The target is an EfeO-type cupredoxin-like domain-containing protein from bacteria, and the binder is a 121-residue nanobody.

Target sequence: MNRFAAAVFFLVTGFAGAAAAETYTLTIKDHKFDPAELKIPAEKAATLVVKNLDATPEEFESKPLRIEKVVPANSEATFQLRALKPGRYKFFGEFHEDSAKGEVIVE

Starting design: EVQLVESGGGLVQPGGSLTLSCAASGSSIINSNMAWYRQAPGKKRELVAGIVFTGKPVYMDSVKGRFTISRDNAKNSVYLQMNSLRAEDTAVYYCTAHDKRLPPTDDNRYWGQGTLVTVSS

Numbering is sequential along each chain, not by an antibody scheme. All structures and outcomes here are computed, and none is confirmed by experiment.

The starting design sits across target loops and strands that form a hydrophobic patch beside an acidic one. Binder A35, L47 and V58 gather around target F95, whose backbone hydrogen-bonds with binder Y37. On the acidic side, binder N33, H98 and R109 converge on target E94, while binder K100 forms salt bridges with target E61 and E68. Binder K56 lies near target K69, and binder D106 near target E97.

## Round 1: N33G/R101N

In the N33G/R101N variant, the binder's predicted hold on the target is far weaker. Binder N33 hydrogen-bonds to target E59 and E94, which glycine has no side chain to do, while R101 only grazes target K63. The lost hydrogen bonds are a plausible cause, but the variant cannot be placed reliably and neither substitution is isolated. The start remains the working design.

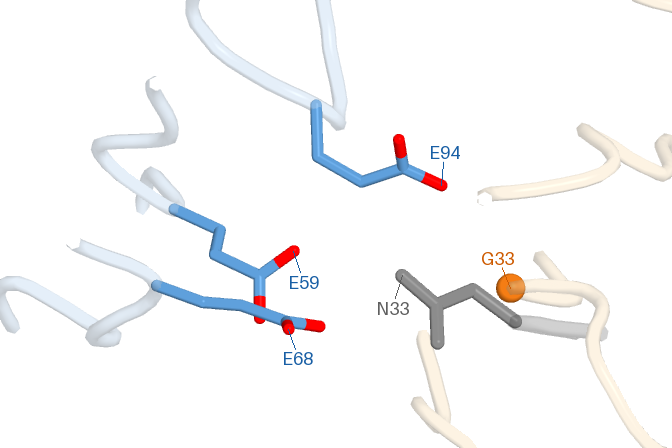
N33G beside target E59, E68 and E94, with the old side chain gray, the new one orange and target residues blue. Each close-up shows one of several predicted models, with close polar atoms joined by dashes; the description keeps to bonds found in a majority of the models.

## Round 2: A35M/Y59L

If A35M/Y59L is made, the binder is expected to bind about equally well. Methionine keeps alanine's contact with target F95 and reaches E94, while leucine gives up a marginal contact with target P57. The pose shifts: binder V52 gains packing against target V70 and F95, but binder Y37 loses its hydrogen bond. Gains and losses may cancel, and neither substitution is kept.

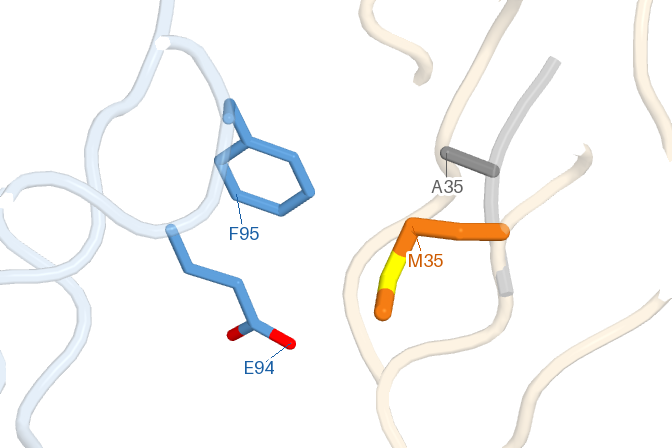
A35M with target E94 and F95.

## Round 3: V58Y/T105K

The sequence containing V58Y/T105K is predicted to bind more loosely and is set aside. In CDR2, V58 nestles among target P57, V70 and F95, whereas T105 in CDR3 just brushes target E97. Tyrosine may be too large for valine's niche, though no dependable pose is available to check this.

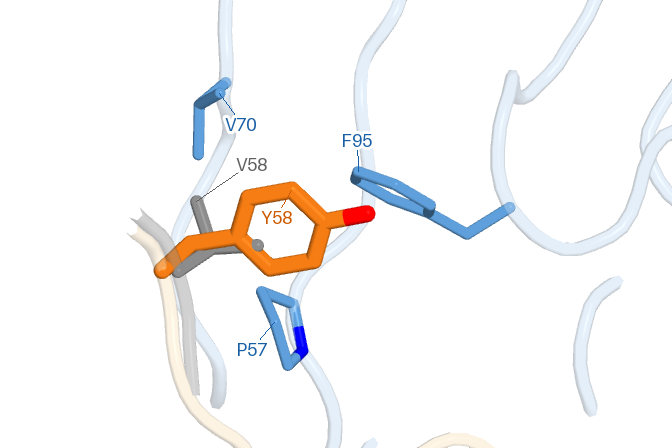
V58Y laid onto the earlier pose, with target P57, V70 and F95.

## Round 4: K100H/P104Y

Following K100H/P104Y, the modelled complex shows severely impaired binding. In the working design's CDR3, K100 pairs with target E61 and E68, and P104 rests on target F92 and E97. Histidine, shorter and mostly neutral, probably cannot maintain those salt bridges. The variant's placement is uncertain and tyrosine may share the blame, so both are dropped.

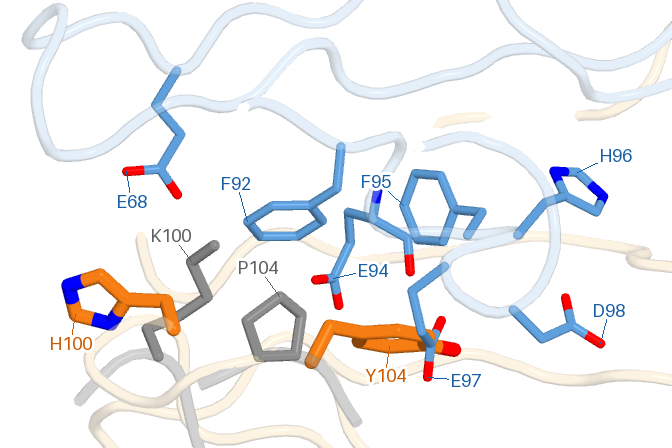
K100H/P104Y laid onto the earlier pose, with target E68, F92 and E94 through D98.

## Round 5: H98R

For H98R, the computed binding verdict is favorable. In CDR3, histidine's hydrogen bond and packing with target E94 give way to an arginine salt bridge. A full positive charge appears to suit this acidic loop, even though binder N33 loses its hydrogen bond to target E59. H98R enters the working design.

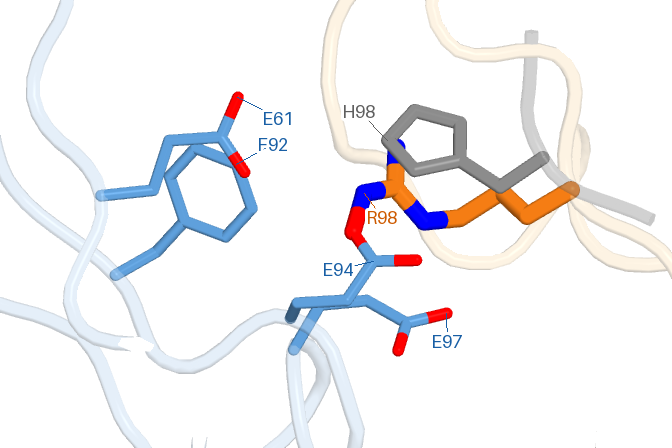
H98R with target E61, F92, E94 and E97.

## Round 6: G50P/R109A

In the G50P/R109A variant, the modelled hold on the target is much weaker. Binder R109 hydrogen-bonds to the backbone of target E94 and pairs with E97, and alanine's side chain can do neither. Binder G50 sits at the edge of target F95, where proline could distort the CDR2 strand. No reliable pose emerges to distinguish these explanations, and neither substitution is retained.

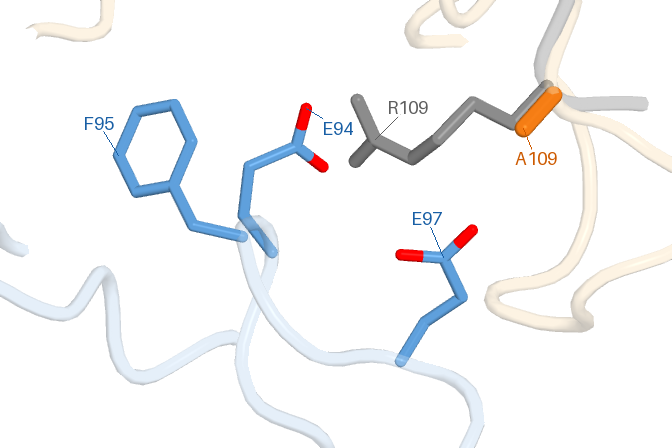
R109A laid onto the earlier pose, with target E94, F95 and E97.

## Round 7: V58M/R98Y

With V58M/R98Y made, the binder is expected to bind far worse. Tyrosine removes the charge paired with target E94, and methionine lengthens the side chain that fits against target P57, V70 and F95. Either could hurt, but the new contacts are unresolved. The working design stays as it is.

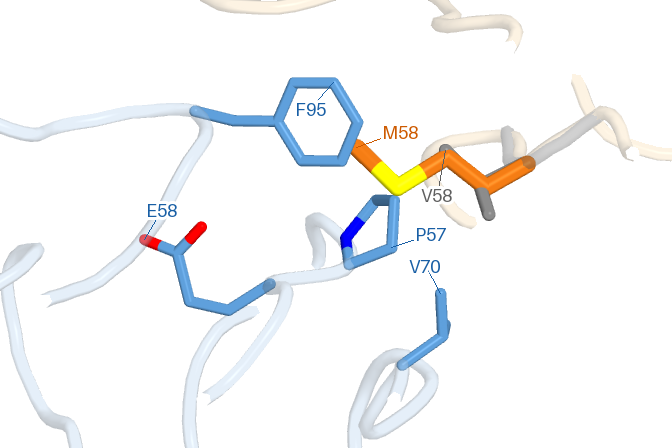
V58M laid onto the earlier pose, with target P57, E58, V70 and F95.

## Round 8: R98S

The sequence containing R98S is predicted to bind far more loosely. Serine has neither the reach nor the charge for a salt bridge with target E94, and the variant finds no convincing pose. This single substitution shows that binder position 98 matters in its own right. R98 stays.

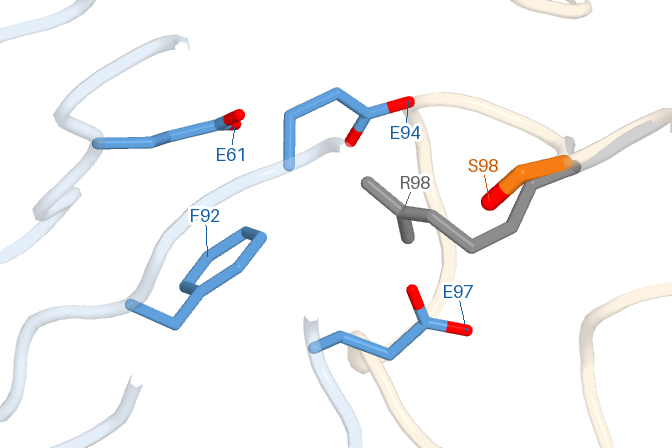
R98S laid onto the earlier pose, with target E61, F92, E94 and E97.

## Round 9: A35M

Following A35M alone, the complex shows impaired binding in the prediction. Methionine meets target F95 as alanine does, but packing is lost between binder N33 and target E94, and between binder L47 and target H96. Extra bulk in CDR1 seems to displace neighbors, a cost the shifted pose of round 2 may offset. A35 is retained.

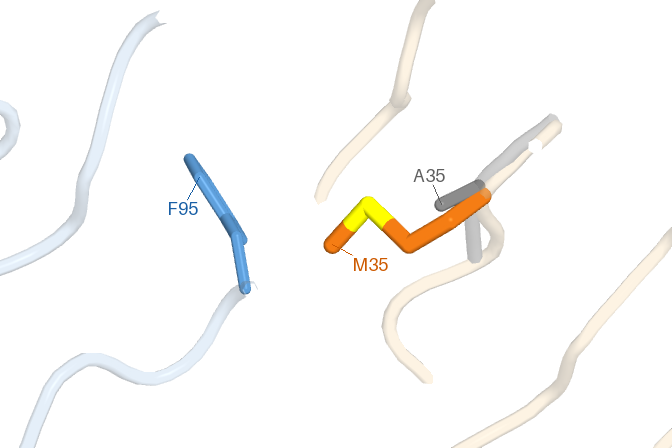
A35M with target F95.

## Round 10: F53N

Looking at F53N, the predicted verdict is roughly neutral. Binder F53 in CDR2 only skims target E68, and asparagine makes no consistent contact. The ring apparently contributes little to the interface, and the substitution is not adopted.

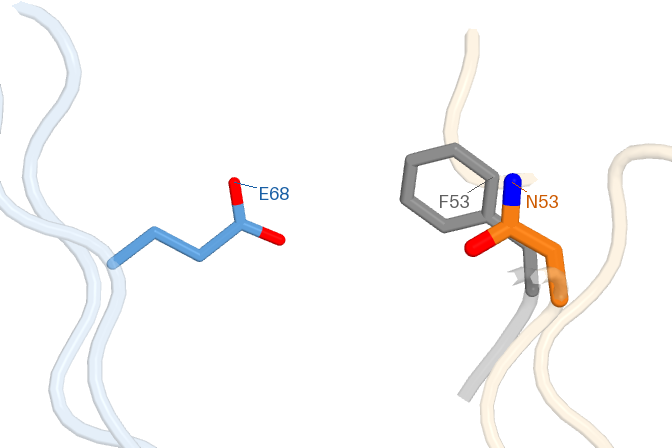
F53N with target E68.

## Round 11: R98K/P104G

In the R98K/P104G variant, the binder's computed hold is weaker. Lysine still lies against target E94, but its salt bridge goes to E97. Glycine keeps only a trace of proline's contact with target F92. The redirected charge, the lost packing or a floppier CDR3 could each contribute, and the pair is discarded.

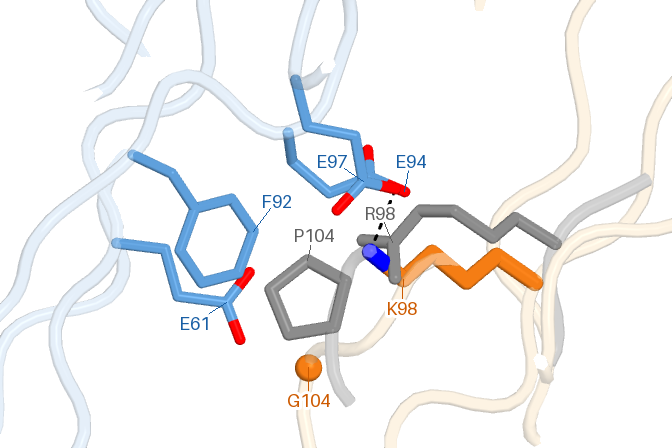
R98K/P104G with target E61, F92, E94 and E97.

## Round 12: A35I/Y59L

If A35I/Y59L is made, the binder is predicted to bind worse. Isoleucine still contacts target F95, and leucine, like tyrosine, hardly reaches target P57. Binder N33 loses its packing against target E94, as it does in both A35M variants, which suggests crowding from position 35. Neither substitution goes forward.

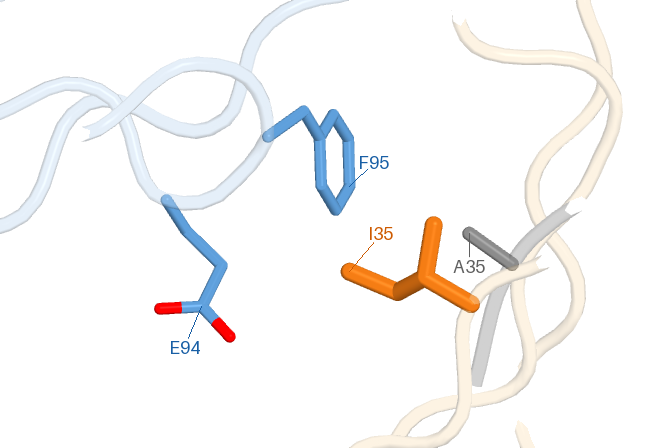
A35I with target E94 and F95.

## Round 13: F53Y/D106P

The sequence containing F53Y/D106P is predicted to bind far more tightly. Tyrosine stays as peripheral to target E68 as phenylalanine. Binder D106, by now close to the like charge of target D98, becomes a proline with no lasting contact, and binder R98 gains packing against target E94. Relief of repulsion, perhaps with a stiffer CDR3, is the likeliest reading, although neither substitution is tested alone. Both join the working design.

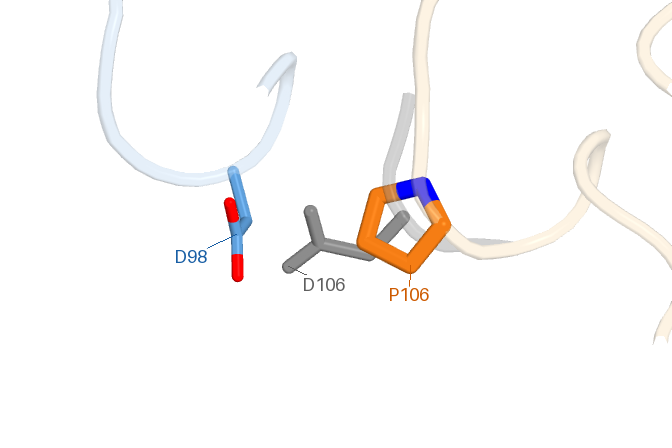
D106P with target D98.

## Round 14: V52L/K56Q

Following V52L/K56Q, the modelled complex shows improved binding. Leucine extends from CDR2 to press against target E59 and F95, which valine scarcely reaches. Glutamine removes a positive charge near target K69 and lightly touches V70. Fuller packing and reduced repulsion may both help, and the pair is carried forward.

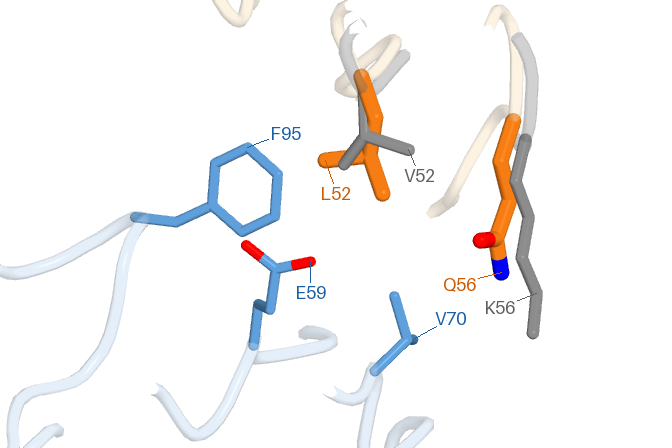
V52L/K56Q with target E59, V70 and F95.

## Round 15: N33R

For N33R, the computed verdict is strongly unfavorable. Arginine trades asparagine's hydrogen bond to target E94 for salt bridges with E59 and E94. However, binder A35 loses its packing against target F95, and binder L47 against target T56 and H96. Despite other new contacts, the long side chain seems to unsettle the hydrophobic center. N33 stays.

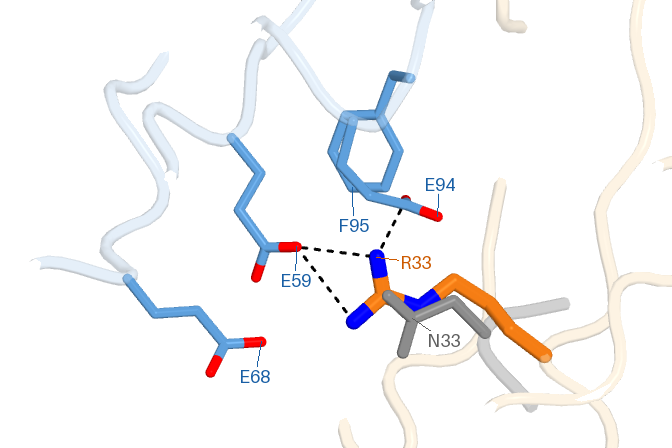
N33R with target E59, E68, E94 and F95.

## Round 16: P104Y/P106A

In the P104Y/P106A variant, the predicted hold is weaker. Tyrosine keeps the contact with target F92 and adds E97, which binder R98 also engages. Alanine gives up the packing that P106 now makes against target D98. Losing two prolines may loosen CDR3 enough to outweigh the added contacts, so the working design is unchanged.

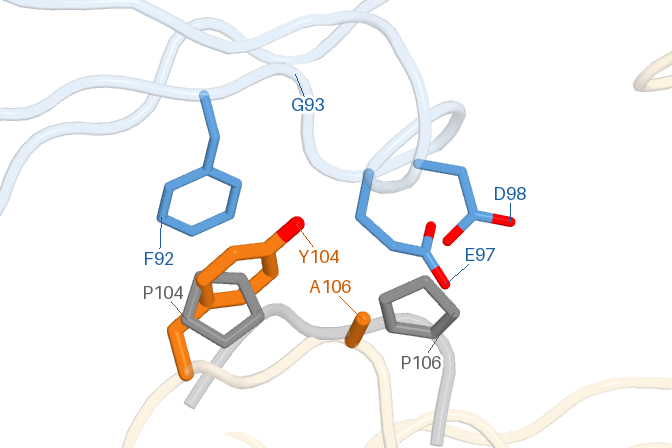
P104Y/P106A with target F92, G93, E97 and D98.

## Round 17: Y59V/P104Y

With Y59V/P104Y made, the binder is expected to bind far worse. Binder Y59 is marginal to target P57, while P104 lies on target F92. The variant has no trustworthy pose, so contacts cannot explain the size of the drop. Every variant carrying P104Y fares worse, though always with a second substitution. Neither change is kept.

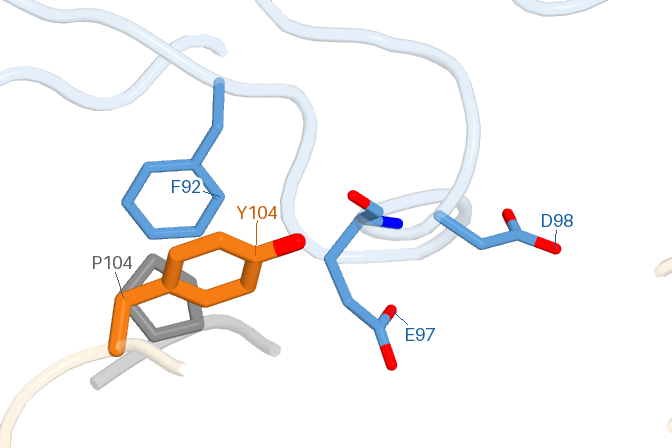
P104Y laid onto the earlier pose, with target F92, E97 and D98.

## Round 18: P104G/P106L

The sequence containing P104G/P106L is computed to bind more loosely. The prolines' packing against target F92 and D98 fades to glancing contact, although binder R98 gains a salt bridge with target E97. As in round 16, the shape and rigidity of CDR3 may matter more than an extra charge pair. Both prolines stay.

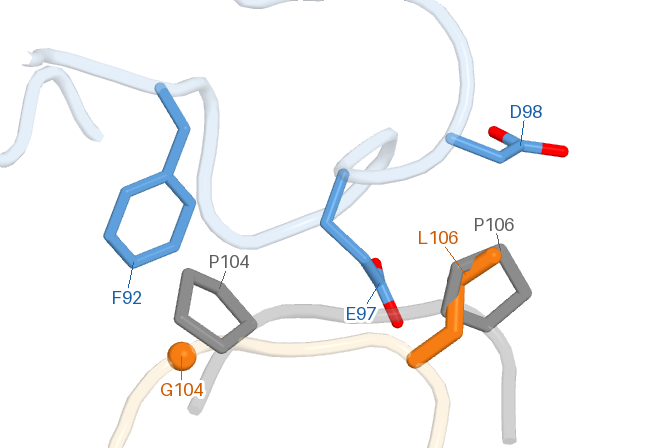
P104G/P106L with target F92, E97 and D98.

## Final design

The best design is the working design from round 14. It carries V52L/F53Y/K56Q/H98R/D106P, has a confidently modelled interface, and is predicted to bind far better than the start.

Final sequence: EVQLVESGGGLVQPGGSLTLSCAASGSSIINSNMAWYRQAPGKKRELVAGILYTGQPVYMDSVKGRFTISRDNAKNSVYLQMNSLRAEDTAVYYCTARDKRLPPTPDNRYWGQGTLVTVSS

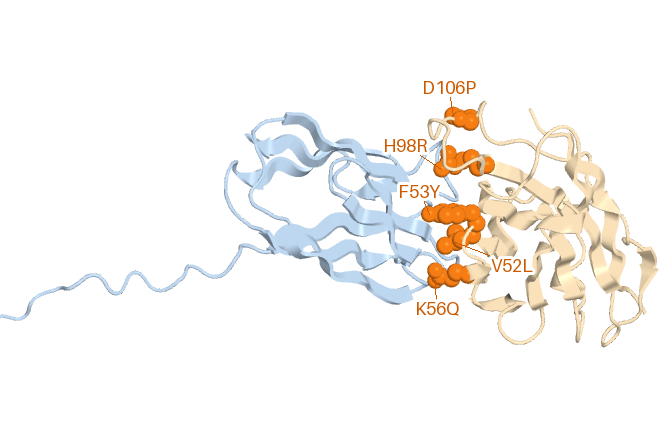
The final complex, with the target pale blue, the binder pale orange and side chains that differ from the start as orange spheres.

## What the target wants

On the acidic side, the predictions favor long, positive CDR3 side chains: R98 against target E94, K100 among target E59, E61, E68 and E94, and R109 against target E97. The evidence is cleanest at position 98, where arginine outperforms histidine and far outperforms serine. Charge does not help everywhere, since binder position 33 does much better with a compact, hydrogen-bonding asparagine than with arginine.

Around target F95, they favor closely fitted hydrophobic residues on the binder: a small A35, with L47, V58 and probably L52. Framework Y37, M60 and D61 add contacts but are never varied. Prolines at binder 104 and 106 are preferred against target F92 and D98, though that evidence comes from paired substitutions.

The predictions argue against extra bulk at binder 35 and probably 58, against removing the CDR3 positive charges or prolines, and against placing like charges beside target D98 or K69. An added salt bridge appears to be a poor trade when it costs the surrounding fit.